Client: My target is the H-type lectin domain-containing protein from Neisseria: MTLVERFKLFVDAVAAQFKAQEAEIIAIKTAANGGKKEYREVYVPRGSIKFHEGNSNNKWITIPFDVPFSERPMVNVVLDIQDPTIRISYVGNITTEGFDIGINYAPSLNGLWYQAWIVDK

My starting antibody Fv is: VH: QVQLQQPGAEVVKPGASVRLSCKASGYDITFYYMNWVKQRPGQGLEWIGNIDPDDGKTNHNEKFKSKATLTADTSSSTAYMQLSSLTSDDSAVYYCARSVPYRNPFYYWGQGTTLTVSS VL: DVQMTQSPASLSVSVGETVTITCRASENIYNELAWYQQKQGKSPQLLVYAATKLVAGVPSRFSGSGSGTQYSLKINSLQSEDFGSYYCQHYYKLPLTFGSGTKLEIK

The predicted pose of the binder on its target:
């Protein structure tokens, strides 16, 4: 085995060690966040909400994520409303880019909070 | 597969106008703002302004308010920026970048159009 | 308008070194700050948003920190692919403004 070949083997071993250390650091940070990766809590004010007609029975809201997720996330939504008769009738169509909400009544909606994250297995 | 496609280069004469395009694919442009950013050769980035393609409302950096006109055509999924009364100071790379209506980090960028203003 | 003061303007460093780039905002921007990497001839790429959140796929040797008016991007154990220009950007209010940039050259 030449000196060049031995040097290449050494470089490859060092690179593998850096990858392993990087994976360990990511695992430690994820555990510190309660197992939630790419976690975010976001308030979306009414002025930034776009309502679209989709279903004759519901108002549809599409909420884009500020930065796309690496894979499909979990999403939790809380409405900021003044009128207790407003209800979420649908939360779905969750992708890496956003999600949809159906609600019965929009005039009292001030905004919404969402939480989104990827669960690490 | 979100993509923002821009022409690679434009060459124009001083005093003319040019309309730069940014064609979006892989998403519905009515849910997002389109931003425009200028970069002069060897220099940093300047935000020009943005447009909401859904209603046509714009915001401009005051520096560019008289220079740049922002429009969008939802049927072709294309945003436009018209630059008027061109001078050599307008020679730069112009990027389009997508943002959401409530936060403005720019994750998706076009590849940029190099504008050269030359006599 | 919020002015972003970025330093240093350039750095020449060796692989394996640690680099810190700083940005100072003229007023509180409440962690609404992004960091971008731009390689020569390419568009900027988002590395960090909300001051501290790494974009998925960005190596963990990158980290963002700070609050209020002072923010930093740190690159631990610099790699050869990290050369290029780095920009901070606030998105707290209009107009959006960028730092002047930091050119990172590898020895």
């Amino acid at each position: 085995m030449t000196l060049v070949e031995r040097f290449k083997l050494f470089v490859d071993a060092v690179a593998a060690q850096f990858k392993a250390q990087e994976a360990e650091i990511i695992a430690i940070k994820t555990a510190a966040n309660g197992g939630k990766k790419e976690y975010r809590e976001v308030y979306v004010p009414r002025g930034s909400i776009k309502f679209h007609e989709g279903n004759s029975n519901n108002k549809w809201i599409t909420i884009p994520f500020d930065v796309p997720f690496s894979e499909r996330p979990m999403v939790n939504v809380v409405l900021d409303i003044q009128d207790p008769t407003i209800r979420i009738s649908y939360v779905g169509n969750i992708t890496t880019e956003g999600f949809d909400i159906g609600i019965n009544y929009a005039p009292s909606l001030n905004g919404l909070w969402y939480q989104a994250w990827i669960v690490d297995k | 597969q979100v993509q923002l496609q821009q022409p690679g280069a434009e060459v124009v004469k001083p005093g003319a106008s040019v309309r730069l395009s940014c064609k979006a694919s892989g998403y519905d442009i009515t849910f997002y703002y389109m931003n425009w950013v200028k970069q002069r050769p060897g220099q940093g980035l300047e935000w020009i302004g943005n447009i909401d393609p859904d209603d046509g409302k714009t915001n401009h950096n005051e520096k560019f308010k008289s220079k740049a006109t922002l429009t969008a055509d939802t049927s072709s999924s294309t945003a436009y920026m018209q630059l008027s009364s061109l001078t050599s100071d307008d020679s730069a790379v112009y990027y389009c970048a997508r943002s959401v209506p409530y936060r403005n980090p720019f994750y998706y960028w076009g590849q940029g159009t190099t504008l050269t203003v030359s006599s | 308008d919020v002015q972003m003061t970025q330093s240093p303007a350039s750095l020449s460093v060796s692989v394996g070194e640690t680099v810190t780039i700083t940005c100072r905002a003229s007023e509180n921007i409440y962690n609404e700050l992004a960091w971008y990497q731009q390689k020569q001839g390419k568009s900027p790429q988002l590395l960090v948003y909300a001051a501290t959140k790494l974009v998925a796929g960005v190596p963990s040797r990158f980290s963002g920190s700070g609050s209020g008016t002072q923010y930093s991007l740190k690159i631990n154990s610099l790699q050869s692919e990290d050369f290029g220009s780095y920009y901070c950007q606030h998105y707290y209010k209009l107009p959006l403004t960028f730092g002047s940039g930091t050119k990172l050259e590898i020895k």

Where does it sit?

Consultant: The structures and binding effects here are all computed, not measured. Numbering runs sequentially along each chain. Heavy-chain CDR-H3 lies against the target's Pro64–Pro68 stretch and reaches Val42, Val44 and Ser48. CDR-H1 and CDR-H2 meet target Lys50, while the light chain touches Tyr39, Arg40 and Val67. This design is our baseline until a mutant beats it.

Client: Do heavy-chain Phe31Tyr, Asp52Tyr and Tyr107Phe, with light-chain Tyr49Asn, disrupt association with the target?

Consultant: Yes, the prediction is severe disruption, with no reliable placement. Heavy-chain Asp52 can no longer form its salt bridge to target Lys50, and light-chain position 49 loses the ring that reaches Arg40 and Val67. Either could matter.

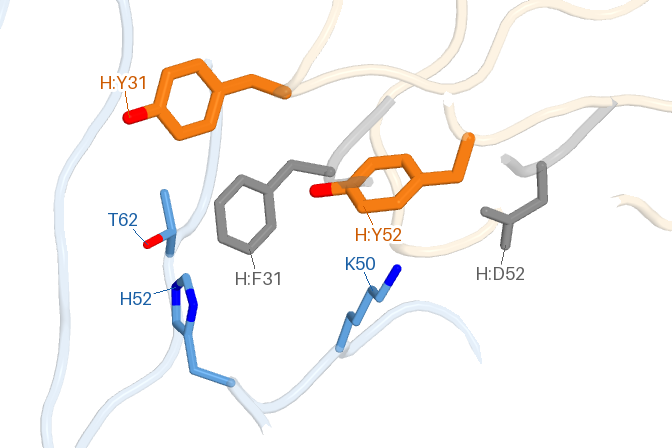
Heavy-chain Phe31Tyr and Asp52Tyr near target Lys50, His52 and Thr62, with old side chains gray, new ones orange and target residues blue. The close-ups each come from a single predicted structure, whose polar contacts are dashed; a bond that most other predictions lack is treated as absent in the text.

Client: Could light-chain Ala56Arg cost the binder some grip?

Consultant: Yes, the predicted grip loosens. This CDR-L2 alanine only grazes target Glu38 and Ser70, whereas arginine rests against Ser70 and hydrogen-bonds to the Phe69 backbone. Those added contacts don't explain the decline. Alanine stays.

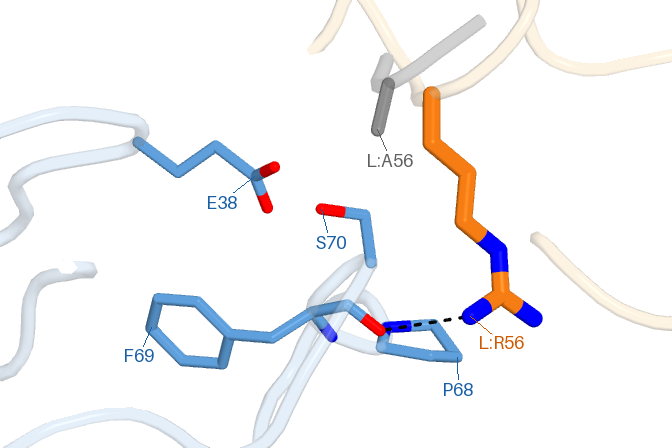
Light-chain Ala56Arg beside target Glu38, Phe69 and Ser70.

Client: With heavy-chain Val100Thr and Tyr102Asn plus light-chain Lys53Ser, would you call the binder stronger or weaker?

Consultant: Much weaker in the prediction, and its position is uncertain. In the baseline, heavy-chain Val100 lies against target Pro64 and Asp66, Tyr102 covers Val42 and Val44, and light-chain Lys53 hydrogen-bonds to the Tyr39 backbone. Shorter side chains may lose that reach, but I can't separate the mutations.

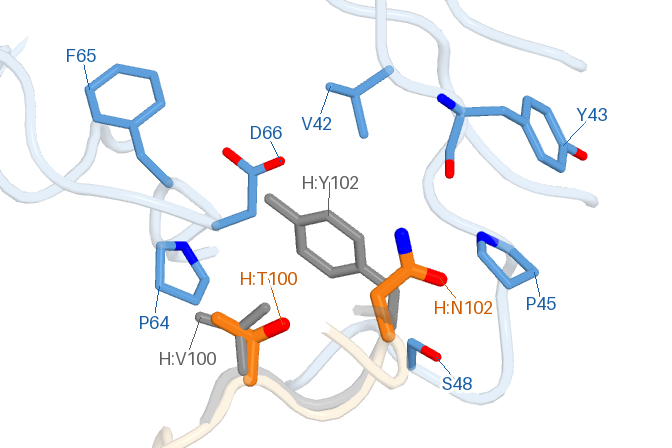
Heavy-chain Tyr102Asn and Val100Thr, overlaid on the baseline pose, near target Val42, Pro64 and Asp66.

Client: Are heavy-chain Asp52Asn, Asp54Tyr, Tyr102His and Arg103Asp harmful or helpful to the complex?

Consultant: Very harmful, as modelled, with no dependable arrangement. Both CDR-H2 charges that pair with target Lys50 disappear, and Arg103's salt bridge to target Asp66 gives way to a like charge. Poorer charge matching is a plausible cause.

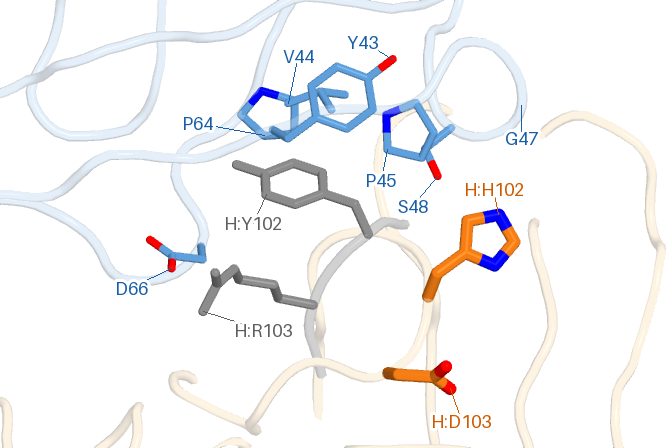
Heavy-chain Tyr102His and Arg103Asp, overlaid on the baseline pose, near target Val44 and Asp66.

Client: How do heavy-chain Val100Thr, Pro101Val and Arg103Gly look for binding?

Consultant: Poor; predicted binding deteriorates sharply, and no convincing complex emerges. Pro101 meets target Ser48 in the baseline, and glycine cannot replace Arg103's pairing with target Asp66. Removing proline while adding glycine may also make CDR-H3 too flexible.

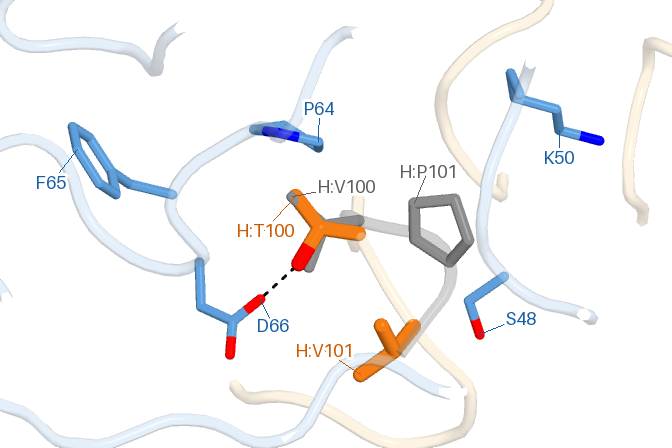
Heavy-chain Val100Thr and Pro101Val near target Ser48, Pro64 and Asp66.

Client: Assume heavy-chain Thr30Tyr, Phe31His, Tyr102His and Tyr107Phe are introduced. Is binding predicted to drop?

Consultant: Yes, steeply, leaving the docking unresolved. Phe31 normally sits against target Lys50, His52 and Thr62, and Tyr102 against Val42 and Val44. Smaller, more polar histidines may cover those surfaces poorly, though the other mutations could contribute.

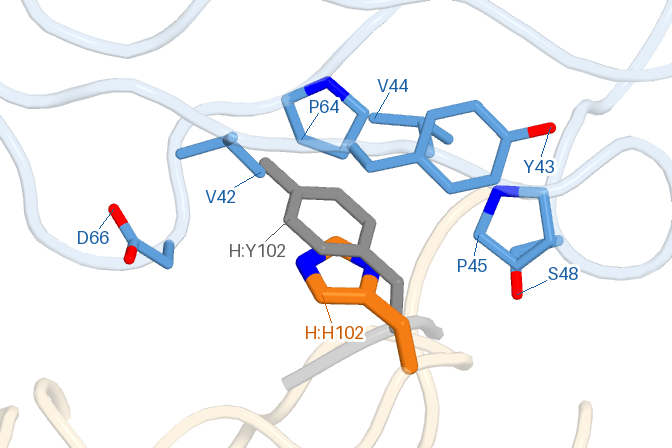
Heavy-chain Tyr102His, overlaid on the baseline pose, near target Val42, Val44 and Asp66.

Client: Do heavy-chain Pro101Lys, Tyr102Asn and Pro105Ile disrupt association?

Consultant: No, association is predicted to improve, making this the new baseline. Lys101 keeps proline's backbone hydrogen bond to target Ser48. Asn102 gives up tyrosine's hydrogen bonds but finds the target's Tyr43 backbone. Ile105 settles against target Val67, which proline only brushes. Around target Lys50, heavy-chain Thr30 and Asp54 gain packing while Asp52 loses its salt bridge. The hydrophobic contact with Val67 may help, but no mutation is isolated.

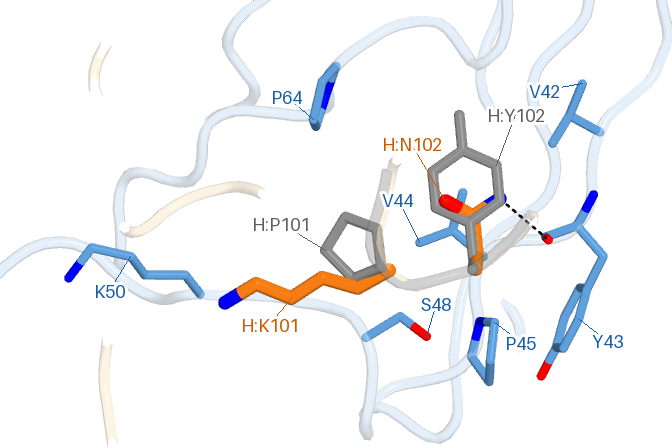
Heavy-chain Tyr102Asn and Pro101Lys near target Tyr43, Val44 and Ser48.

Client: Could heavy-chain Asn102Tyr cost that baseline some grip?

Consultant: No, the predicted grip tightens, and we carry tyrosine forward. It trades asparagine's bond to target Tyr43 for packing across Val42, Val44, Asp66 and Tyr114. It also hydrogen-bonds to Tyr114 and the Pro64 and Asp66 backbones. In this setting, a ring with a polar tip seems to suit that mixed surface better.

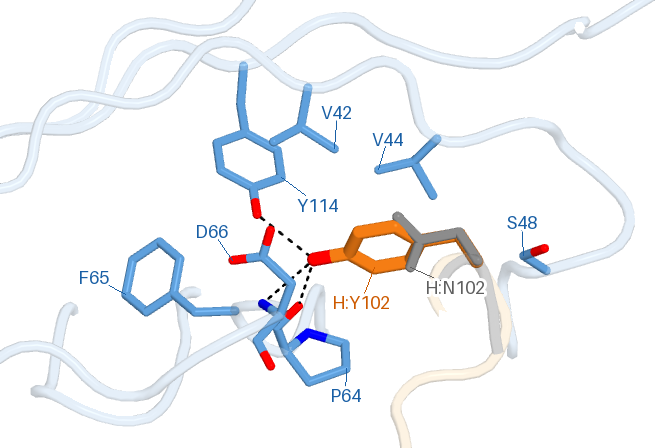
Heavy-chain Asn102Tyr, with the old binder overlaid on the new pose, among target Val42, Val44, Asp66 and Tyr114.

Client: Would heavy-chain Phe31Tyr alone make a stronger or weaker binder?

Consultant: Neither; predicted binding is comparable. The CDR-H1 ring still lies against target Lys50 and Thr62, while packing with target His52 becomes a hydrogen bond. The exchange seems roughly even, so the baseline keeps phenylalanine.

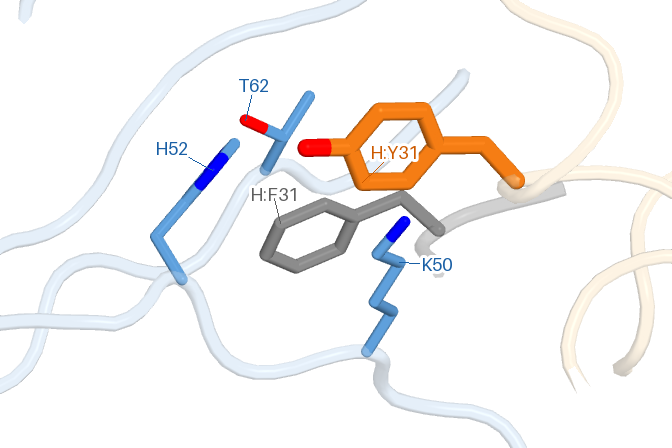
Heavy-chain Phe31Tyr beside target Lys50, His52 and Thr62.

Client: Are heavy-chain Thr30Trp, Val100Gly and Tyr108Phe, with light-chain Tyr92Ile, harmful or helpful?

Consultant: Predicted to be very harmful. Heavy-chain Gly100 loses valine's packing against target Pro64 and Asp66, and Phe108 lacks the hydroxyl that bonds to Glu97. Trp30 still touches target Lys50, and light-chain position 92 has no lasting contact either way. Heavy-chain Asp52 regains its salt bridge, but Lys101 leaves target Ser48 and approaches the like-charged Lys50. A less well anchored CDR-H3 may be responsible.

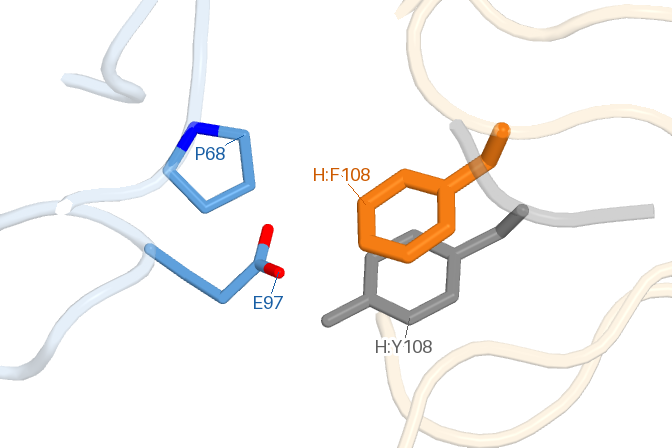
Heavy-chain Tyr108Phe beside target Pro68 and Glu97.

Client: How do heavy-chain Asp54Lys and Tyr102Ser look with light-chain Glu32Tyr and Val55Asp?

Consultant: Poor; predicted binding deteriorates greatly, with no trustworthy pose. Heavy-chain Lys54 puts a positive charge where aspartate pairs with target Lys50, and Ser102 is probably too short to span tyrosine's site. The light-chain positions have little or no baseline contact.

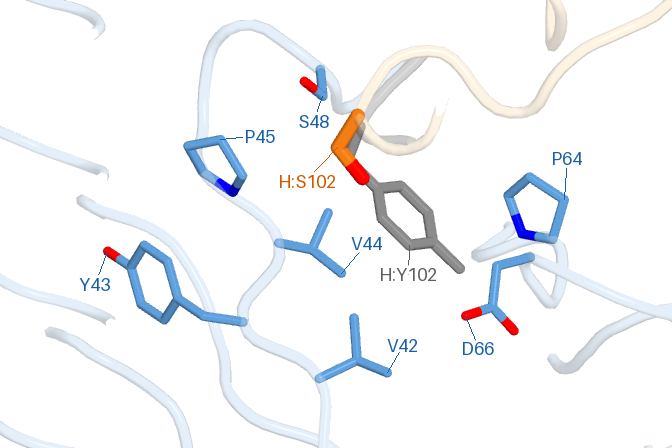
Heavy-chain Tyr102Ser, overlaid on the baseline pose, near target Val42, Val44 and Asp66.

Client: Assume heavy-chain Asp54His and Tyr102Lys, plus light-chain Tyr49Ile. Is binding predicted to drop?

Consultant: Yes, by a wide margin, and the binder's location is unclear. Heavy-chain His54 lacks the negative charge for target Lys50, Lys102 brings charge to a valine-lined surface, and light-chain Ile49 cannot hydrogen-bond to target Arg40. Any of these could contribute.

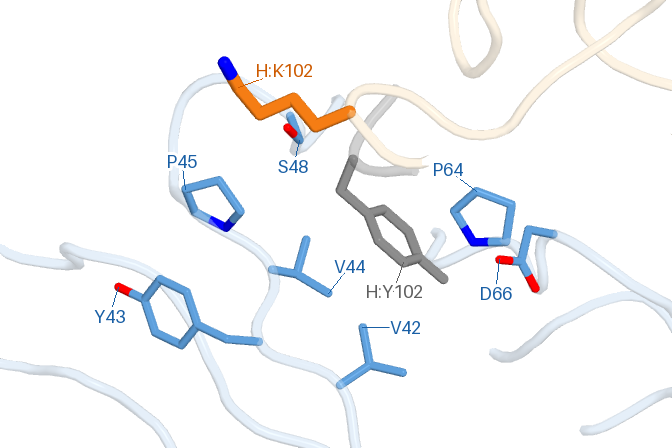
Heavy-chain Tyr102Lys near target Val42, Val44 and Asp66.

Client: Does heavy-chain Tyr102Lys with light-chain Tyr30Leu, Tyr49Asn and Tyr91Trp disrupt association?

Consultant: Yes, the modelled disruption is large, without a credible binding arrangement. Light-chain positions 30 and 91 have no persistent target contact in the baseline. Suspicion therefore falls on the rings removed from heavy-chain 102 and light-chain 49, although indirect effects remain possible.

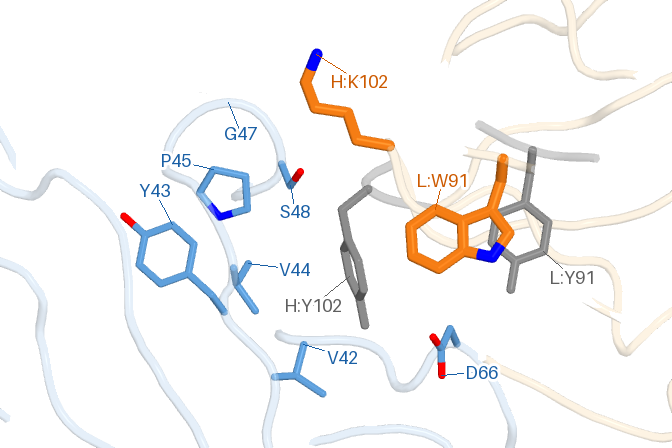
Heavy-chain Tyr102Lys and light-chain Tyr91Trp, with target Val42, Val44 and Asp66.

Client: Could heavy-chain Val100Thr and Ile105Leu, with light-chain Tyr92Phe, cost some grip?

Consultant: No, the predicted grip stays about as before, and so does the baseline. Threonine, shaped like valine, keeps the contacts with target Pro64 and Asp66. Leucine retains Val67 and adds Asp66, while light-chain Phe92 stays off the interface. Heavy-chain Lys101 loses its bond to target Ser48, so small gains and losses may cancel.

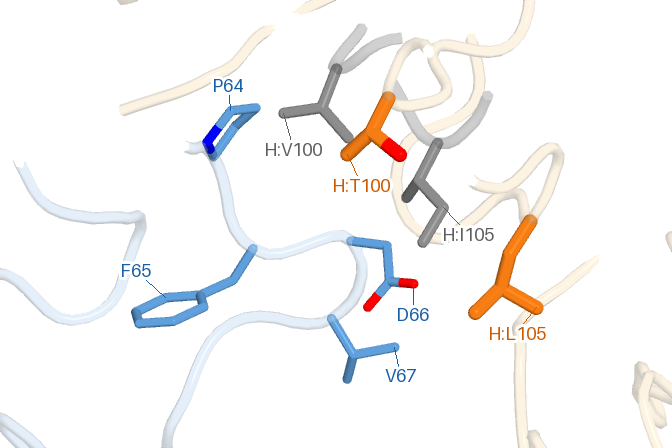
Heavy-chain Val100Thr and Ile105Leu along target Pro64, Asp66 and Val67.

Client: Would heavy-chain Phe31Tyr, Val100Thr and Tyr102Asn, with light-chain Leu94Lys, make a stronger or weaker binder?

Consultant: Stronger, by prediction, so this becomes the baseline. Heavy-chain Thr100 keeps its packing and now hydrogen-bonds to target Asp66. Asn102 exchanges tyrosine's contacts for the Tyr43 backbone and Ser48. Tyr31 lets go of target His52, Ile105 leaves Val67, and light-chain Lys94 makes no stable contact.

Tyrosine beats asparagine at heavy-chain 102 when compared alone, so the gain seems to depend on the combination. Thr100 with Asn102 also fares badly in the earlier mutant that has light-chain Lys53Ser and both original CDR-H3 prolines. The contacts don't fully explain these differences.

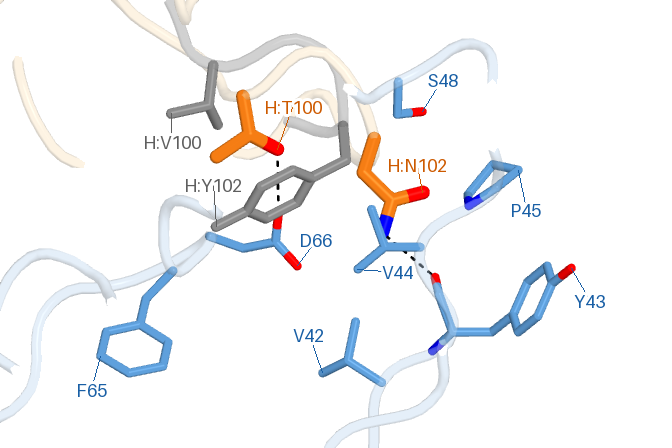
Heavy-chain Tyr102Asn and Val100Thr near target Tyr43, Ser48 and Asp66.

Client: Which design comes out best overall?

Consultant: That one, with a confidently modelled interface and far better predicted binding than the start. It carries heavy-chain Phe31Tyr, Val100Thr, Pro101Lys, Tyr102Asn and Pro105Ile, plus light-chain Leu94Lys.

Its sequence is: VH: QVQLQQPGAEVVKPGASVRLSCKASGYDITYYYMNWVKQRPGQGLEWIGNIDPDDGKTNHNEKFKSKATLTADTSSSTAYMQLSSLTSDDSAVYYCARSTKNRNIFYYWGQGTTLTVSS VL: DVQMTQSPASLSVSVGETVTITCRASENIYNELAWYQQKQGKSPQLLVYAATKLVAGVPSRFSGSGSGTQYSLKINSLQSEDFGSYYCQHYYKKPLTFGSGTKLEIK

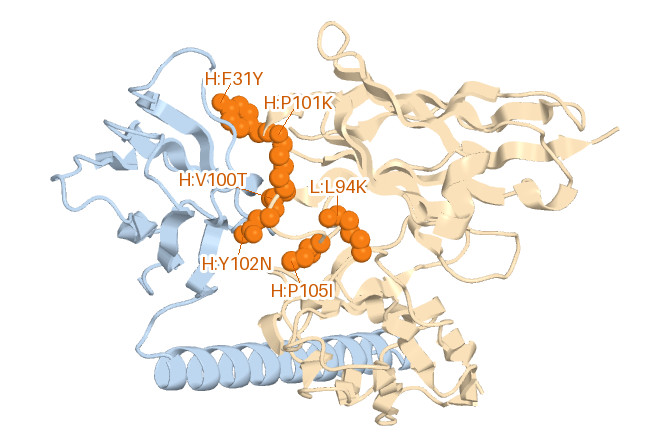
The final complex, with the target pale blue, the binder pale orange and side chains that differ from the start as orange spheres.

Client: What does this target want from a binder?

Consultant: The predictions favor a CDR-H3 fitted along the target's Pro64–Pro68 stretch. On the heavy chain, that means valine or threonine at 100, Arg103 beside target Asp66, and Tyr107 and Tyr108 against Pro68, with Tyr108 and Arg98 engaging Glu97. Lys101 and Ile105 arrive together and remain in every improved design. Position 102 takes tyrosine to cover the target's valines or, in suitable company, asparagine to bond with its Tyr43 backbone.

Around target Lys50, they favor acidic heavy-chain Asp54 and either phenylalanine or tyrosine at 31. On the light chain, they favor keeping Tyr49 for target Arg40 and Val67, Lys53 for the Tyr39 backbone, and alanine over arginine at 56.

They disfavor glycine at heavy-chain 100 or 103, histidine, serine or lysine at 102, and like charges facing target Lys50 or Asp66. Those warnings come from combined mutations, so each is tentative.